# Fitting a minibinder to an RNA 2',3'-cyclic phosphodiesterase

How does a small helical protein grip a surface where hydrophobic side chains lie among serines and glutamates? It has to cover nonpolar carbon without stranding polar groups away from water. That is the problem posed by this site on the RNA 2',3'-cyclic phosphodiesterase of an Acholeplasmataceae bacterium. All structures and outcomes described here are model predictions, not experimental results.

Target sequence: MRIFIGIKPEDCLKEILEIQESFRSLSLPGNYTFPDNIHMTLLFLGELDEAAVSAVKVALRQIEYPRFDIHINKLKNLRDMIVLEAAREPELMELQEKVRLAVAGRDIRTDDRPFYPHITLIRQCNHRTDEPVRLKTMVREVILFSSERINNRLTYVPLFQNPFRGKDA

Starting binder: SKEEKLRREFRKIAREFQKKNGFHLELLLSLTRVLKAYSKEVAKNGVKNSKAQLKEFREELEKQKREFEKANQ

Structure prediction before any mutation:
């Protein structure tokens, strides 16, 4: 089971899709991320068995974190992709590290490369871009996903969600 | 159909306009919104006068360019 942990840019999804569509209007080739698959990965875990997936759920369930905002400031290339780059908000970087350490504490191999917060819009695209954007979204939960192929379509299936509490509601 | 033909002309004009003016995300977003609006209008209400509709479309693209240039002085 191919597993990752991520968040969804719920509050600015419409704007993200408009940016993606503007590239499609240029007829640029590439693998355009489906709307339901738009996300930011916090931690990629690769192939895990059922026991490991259960351990990841236990680790994620124990994380308590307040809701916080993130800012998306740039549209740019990352290798052969077009991505939206998010600012390195202290809360976002801290959450990612908490997630990584919680999973590592369950003796699950984790990726220790530096976290680069981004949202992929198009894969396999050579178009050169480096443009400012101004998007904002609240992070309200962290989600455990399985990466599955359903009806020959890449689908990110939520296996577990850990909702964050609002500040002084 | 004449509706499909007109919509293809709108797309062609928009791509040529973007190429002429270079890549600027803000401008491209506004051009894309105009293209979609005009395409939907044709799909819903048909072709009344294609020459006039193309002229209006070109004029609206030029308006978006002027607004973009004004905002980025």
């Amino acid at each position: 089971m191919r597993i990752f942990i991520g968040i969804k840019p719920e509050d600015c999804l419409k704007e993200i899709l408009e940016i993606q569509e503007s590239f499609r209007s240029l007829s640029l080739p590439g693998n355009y991320t489906f709307p339901d698959n738009i996300h930011m990965t916090l931690l990629f875990l690769g192939e895990l068995d059922e026991a490991a997936v259960s351990a990841v759920k236990v680790a994620l369930r124990q994380i308590e974190y307040p809701r916080f905002d993130i800012h998306i400031n740039k549209l740019k290339n990352l290798r052969d992709m077009i991505v939206l780059e998010a600012a390195r908000e202290p809360e976002l970087m801290e959450l990612q590290e908490k997630v990584r350490l919680a999973v590592a504490g369950r003796d699950i191999r984790t990726d220790d490369r530096p976290f680069y917060p981004h949202i992929t819009l198009i894969r396999q695209c050579n178009h050169r871009t480096d443009e400012p954007v101004r998007l904002k979204t609240m992070v309200r939960e962290v989600i455990l996903f399985s990466s599955e192929r359903i009806n020959n379509r890449l689908t990110y299936v939520p296996l577990f969600q850990n909702p964050f509490r609002g500040k002084d509601a | 159909s004449k509706e499909e033909k007109l919509r293809r002309e709108f797309r062609k004009i928009a791509r040529e306009f973007q190429k002429k003016n270079g890549f600027h995300l803000e401008l491209l977003l506004s051009l894309t919104r105009v293209l979609k609006a005009y395409s939907k209008e044709v799909a819903k209400n048909g072709v009344k006068n294609s020459k006039a509709q193309l002229k209006e479309f070109r004029e609206e693209l030029e308006k978006q360019k002027r607004e973009f240039e004004k905002a980025n002085q």

The target offers a helical stretch from E18 to L26, strand residues including L75 and E131, and loop residues S27 and H127. The binder meets it with helix 1, helix 2 and the loop between them. All mutations are in the binder. Each variant is built on the baseline, the best design so far, and its mutations carry forward only if it improves on that baseline.

## Q18M + F23E + S39Q

Binder Q18 rests on target L26, loop residue F23 lies against target F23, L26, T129 and E131, and S39 has no stable contact. The variant probably binds about equally, by prediction, so the baseline stands.

M18 still covers L26, while E23 trades the ring's packing for a hydrogen bond to target H127. Binder R15 also reaches target L26 and S27, and K36 pairs with target E21. These gains may offset the lost ring.

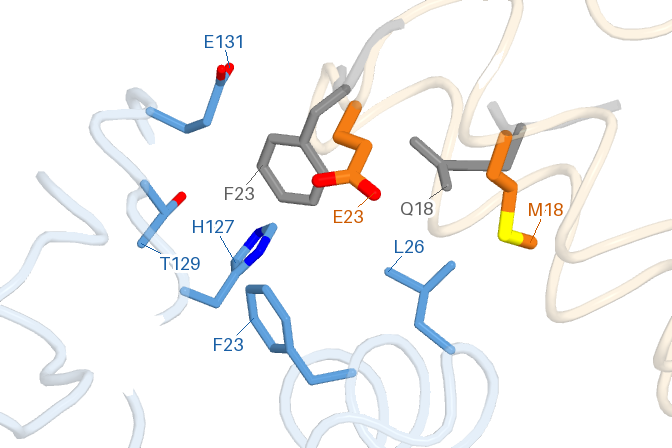
F23E and Q18M near target F23, L26 and H127, with old side chains gray, new ones orange and target residues blue. Each close-up shows one of several predicted models, with close polar atoms joined by dashes; the text counts only contacts that most of the models share.

## F23M + R33L

Along with the loop phenylalanine, this changes helix 2's R33, which forms a salt bridge with target E18. The variant is predicted to be the weaker binder. It has no reliable docked position, perhaps because ring and charge pair disappear together.

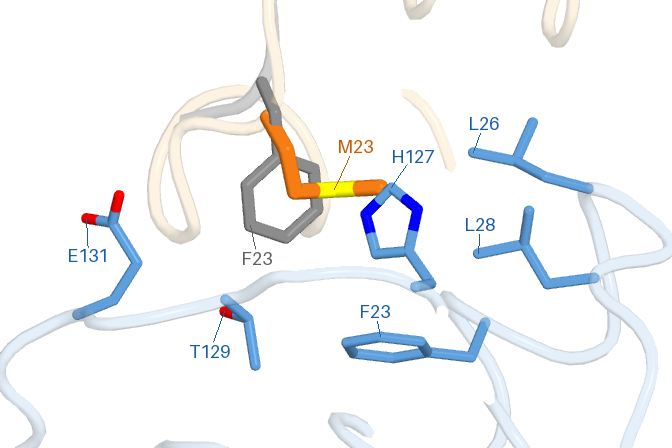
F23M beside target F23, L26, H127 and E131.

## F23E + L28F

Glutamate again replaces the loop ring, and L28, seated on target S22 and L26 from helix 2, becomes aromatic. On this prediction, binding would be weaker. The docking is uncertain. Since F23E was tolerated in other company, suspicion falls on crowding by F28.

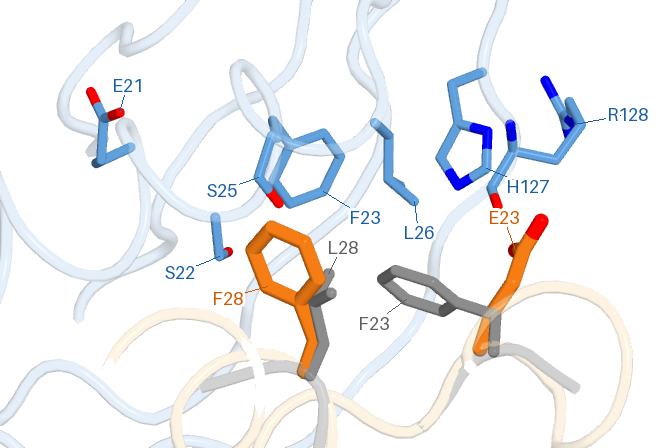
F23E and L28F laid onto the earlier design's pose, near target S22, F23, L26 and H127.

## A14F + Q53M

Neither A14 in helix 1 nor Q53 in helix 3 holds a steady target contact. Incorporating the pair is expected to boost affinity greatly, and it becomes the baseline.

F14 now lies across target S25 and L26, and binder R15 settles onto L26. M53 stays off the interface, so the likelier cause is the ring burying surface that alanine cannot reach, though the two mutations are not separated.

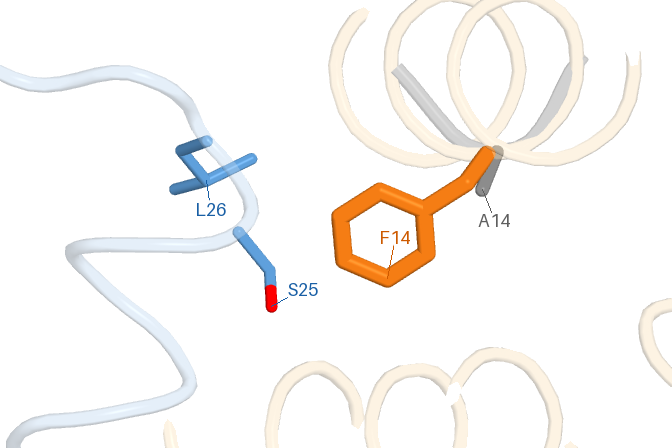
A14F beside target S25 and L26.

## L31A + N49D

Binder L31 in helix 2 and N49 in a loop have no lasting contact with the target. The modelled variant probably binds worse. Neither replacement engages the target, but R15 loses target L26. The effect looks indirect, perhaps through looser packing within the binder.

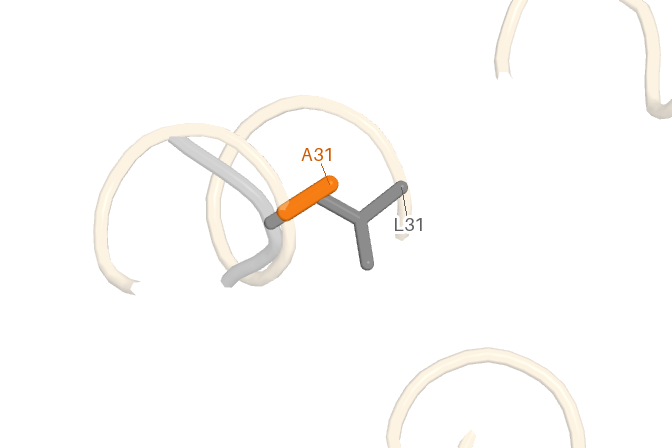
L31A, with no target residue close enough to draw.

## L25I + L28Q

In helix 2, L25 packs against target L75 and E131 and hydrogen-bonds to E131 through the backbone, while L28 covers target S22 and L26. This variant is computed to be much the weaker binder.

I25 keeps the packing but loses the hydrogen bond, and Q28 loses S22. Binder F23 gains L26 as R15 leaves it. Branching next to the backbone may displace residue 25, and glutamine is a polar substitute for leucine.

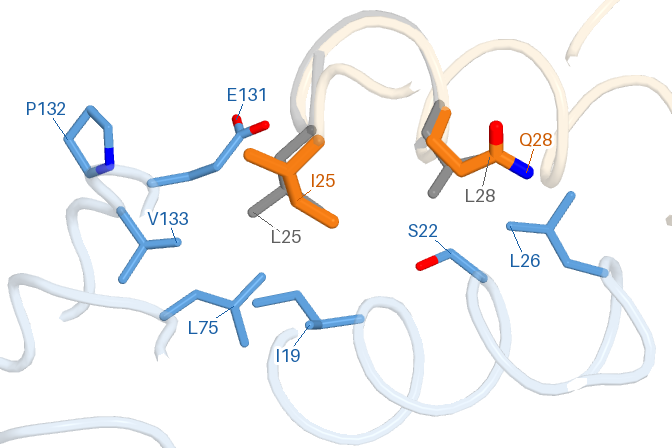
L25I and L28Q near target S22, L26, L75 and E131.

## F14T + R15T

Both helix 1 residues lean on target L26, and F14 also covers S25. On this prediction, the threonines would make binding far weaker. T15 still touches L26, but T14 reaches nothing consistently, and binder K36 slips off target E21. This supports a role for the ring, although threonine also favors helices poorly.

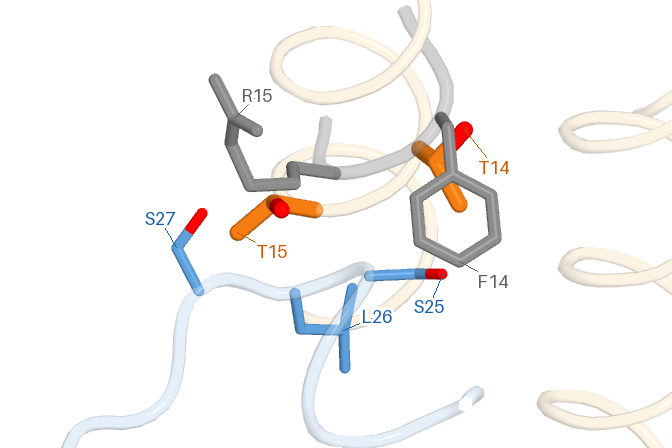
F14T and R15T beside target S25, L26 and S27.

## L29I + L35D

Helix 2's L29 sits on target E18 and I19, while L35 only grazes target S25. Incorporating these mutations is predicted to reduce affinity sharply.

I29 merely brushes E18, I19 and S22, and D35 stays marginal. Binder F14 and R15 lose target L26, and F23 shifts from H127 to L26. Altered branching or the new charge may unsettle the whole binding face.

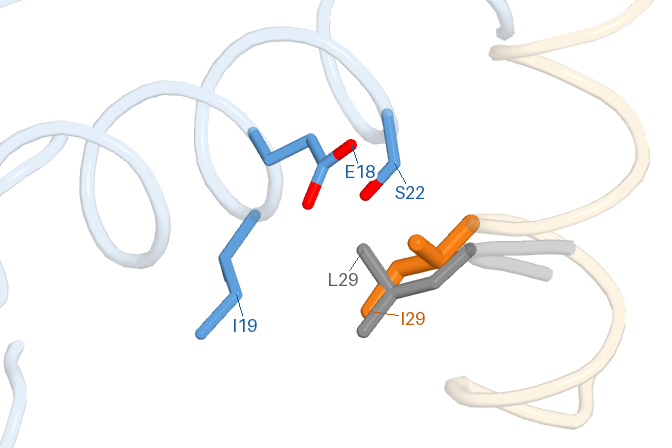
L29I beside target E18, I19 and S22.

## F23H + L28H

In this baseline, binder F23 touches target F23, H127 and E131, and L28 holds S22 and L26. The modelled variant probably binds far worse. No dependable pose emerges, plausibly because two polar rings replace hydrophobic side chains.

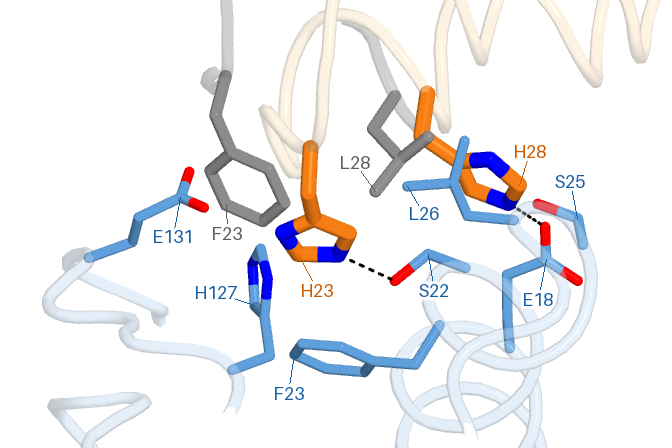
F23H and L28H near target S22, F23, L26 and H127.

## F23Y + T32R

The loop ring gains a hydroxyl, and helix 2's T32, which rests against target S22, becomes long and charged. Predicted binding is much weaker than the baseline's. The complex is poorly defined. Arginine may not fit where threonine does, but tyrosine could share the blame.

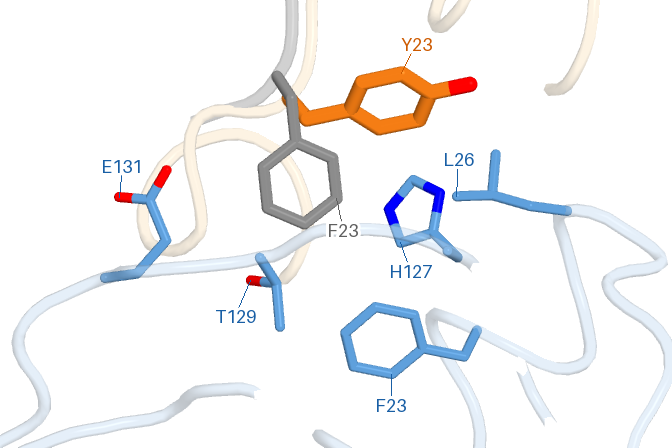
F23Y beside target F23, L26, H127 and E131.

## R15H + T32G

Binder R15 lies on target L26, and T32 on S22. On this prediction, the pair would make binding far weaker. There is no trustworthy pose to inspect, but glycine removes the side chain facing S22 and tends to loosen a helix.

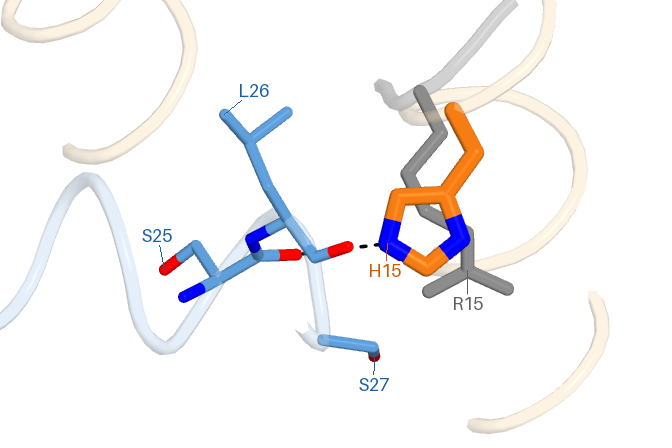
R15H beside target S25, L26 and S27.

## Q18N + H24K + K36F

Binder Q18 touches target L26, H24 in the loop skims E131, and K36 in helix 2 both packs and forms a salt bridge with E21. Incorporating all three is expected to raise affinity, making this the new baseline.

N18 keeps L26, K24 remains peripheral, and F36 packs on E21 without the charge pair. Binder L25 gains target I19 while F23 loses H127. Better seating of L25 may help, but no single mutation can take credit.

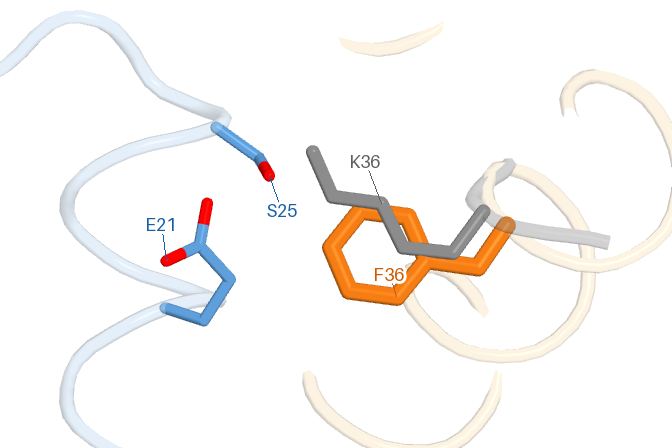
K36F beside target E21 and S25.

## R11K + A71K

Binder R11 in helix 1 and A71 in helix 3 lack steady target contacts. The variant probably binds about equally in the model, and is set aside. Neither lysine finds a partner, consistent with the unchanged result.

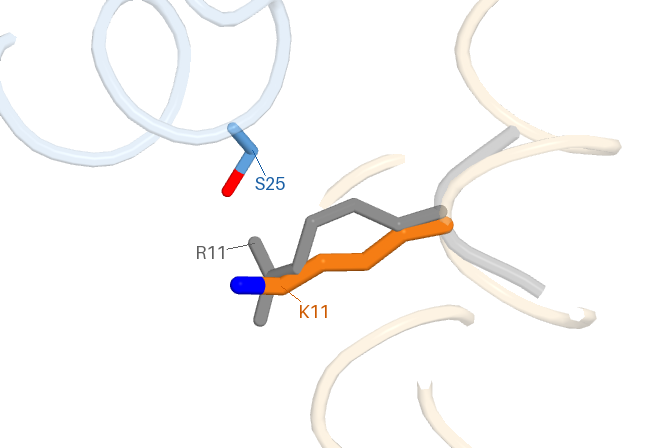
R11K near target S25.

## R15N + L25R + F36M

Binder R15 packs on target L26 and hydrogen-bonds to S27. L25 holds I19, L75 and E131, and F36 covers E21. The variant is predicted to be by far the weaker binder. Its placement is unresolved, and a charge pushed toward I19 and L75 is a plausible cause.

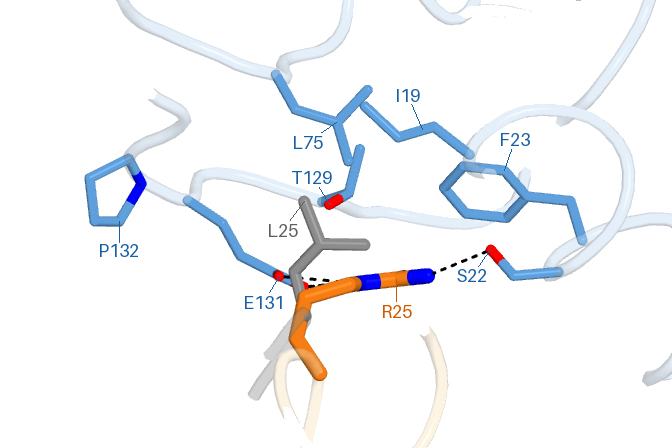
L25R among target I19, F23, L75 and E131.

## R15K + L25I + T32K

These mutations alter the binder's contacts with target L26 and S27 (R15), with I19, L75 and E131 (L25), and with S22 (T32). On this prediction, binding would be far weaker. No convincing pose remains. Both L25I variants fare badly, as does the other long cation at position 32, so either could be responsible.

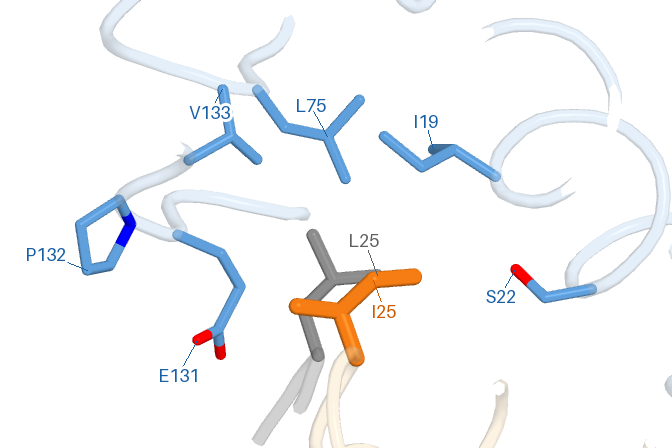
L25I among target I19, L75 and E131.

## E16D + F36K

Helix 1's E16 has no regular target contact, and F36, on target E21, reverts to lysine. Incorporating these is expected to leave affinity about the same, so the baseline stays. K36 packs on E21 and restores the salt bridge. Either side chain seems to serve, suggesting that K36F alone does not explain the earlier gain.

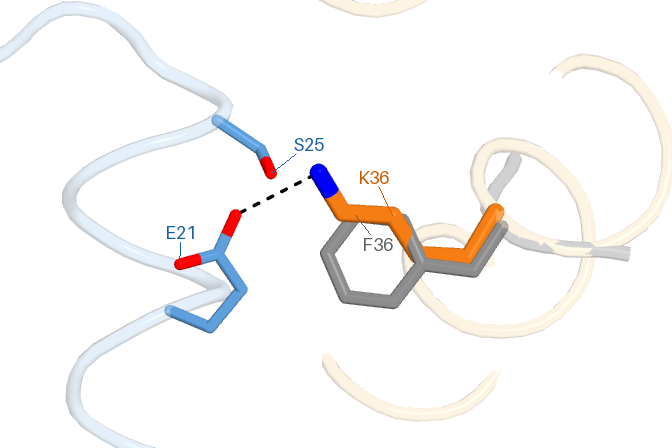
F36K beside target E21 and S25.

## R11K + R15Y

Binder R11 has no settled contact, while R15 engages target L26 and S27. The modelled variant probably binds better, and becomes the baseline.

Y15 packs on L26 without the S27 hydrogen bond, K11 brushes target R24, S25 and S27, and binder F23 regains H127. Because R11K made no apparent difference alongside A71K, tyrosine is the likelier contributor, perhaps as a flatter, stiffer cover for L26.

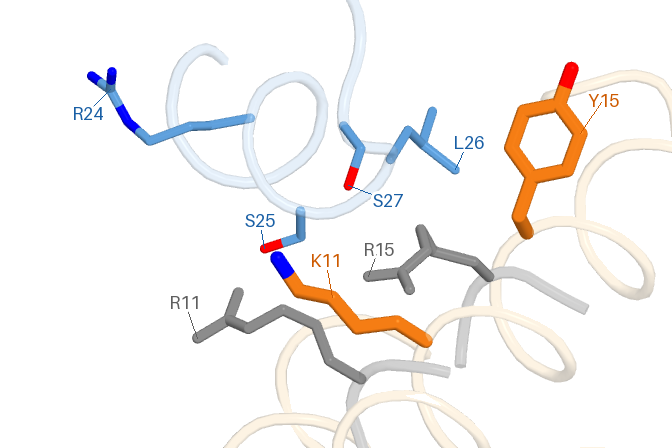
R11K and R15Y beside target R24, S25, L26 and S27.

## Y15W + F23K + T32S

Binder Y15 covers target L26, F23 spans L26 and H127, and T32 meets S22. This variant is computed to be much the weaker binder. Without a credible pose, the larger ring, the new charge and the missing methyl cannot be disentangled.

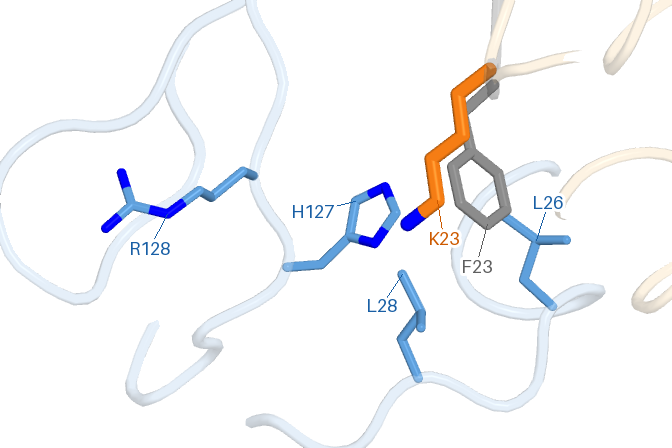
F23K laid onto the earlier design's pose, near target L26, L28, H127 and R128.

## What this target wants

The best design carries R11K + A14F + R15Y + Q18N + H24K + K36F + Q53M. It is predicted to bind far better than the start, with a confidently modelled interface.

Final binder: SKEEKLRREFKKIFYEFNKKNGFKLELLLSLTRVLFAYSKEVAKNGVKNSKAMLKEFREELEKQKREFEKANQ

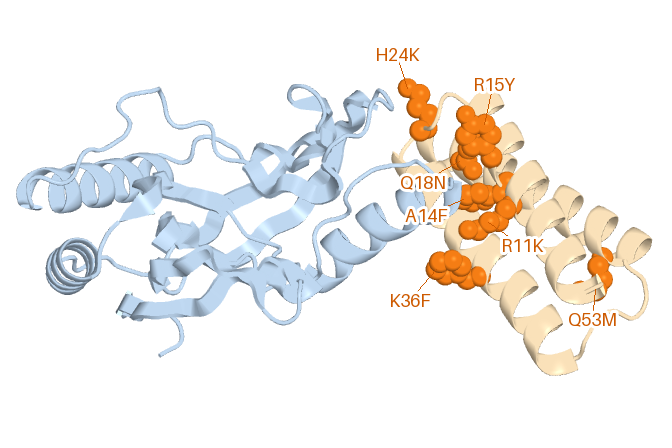
The final complex, with the target pale blue, the binder pale orange and side chains that differ from the start as orange spheres.

The predictions favor surrounding target L26 with binder F14, Y15, N18, F23 and L28, with aromatic rings at 14 and 15 accompanying gains. They favor leucine at 25, against target I19, L75 and E131 with its backbone hydrogen bond intact, and at 28 and 29, against S22 and I19 respectively. Compact threonine suits position 32 opposite S22. Position 36 accepts lysine or phenylalanine against E21, so that salt bridge appears optional.

Phenylalanine is the safest choice at 23, although glutamate is tolerated in one combination. The predictions argue against isoleucine or arginine at 25, isoleucine at 29, polar or bulkier residues at 28, and resizing residue 32. They also counsel care with L31 and L35, which contribute little direct contact. These warnings all come from combined mutations, so each is provisional.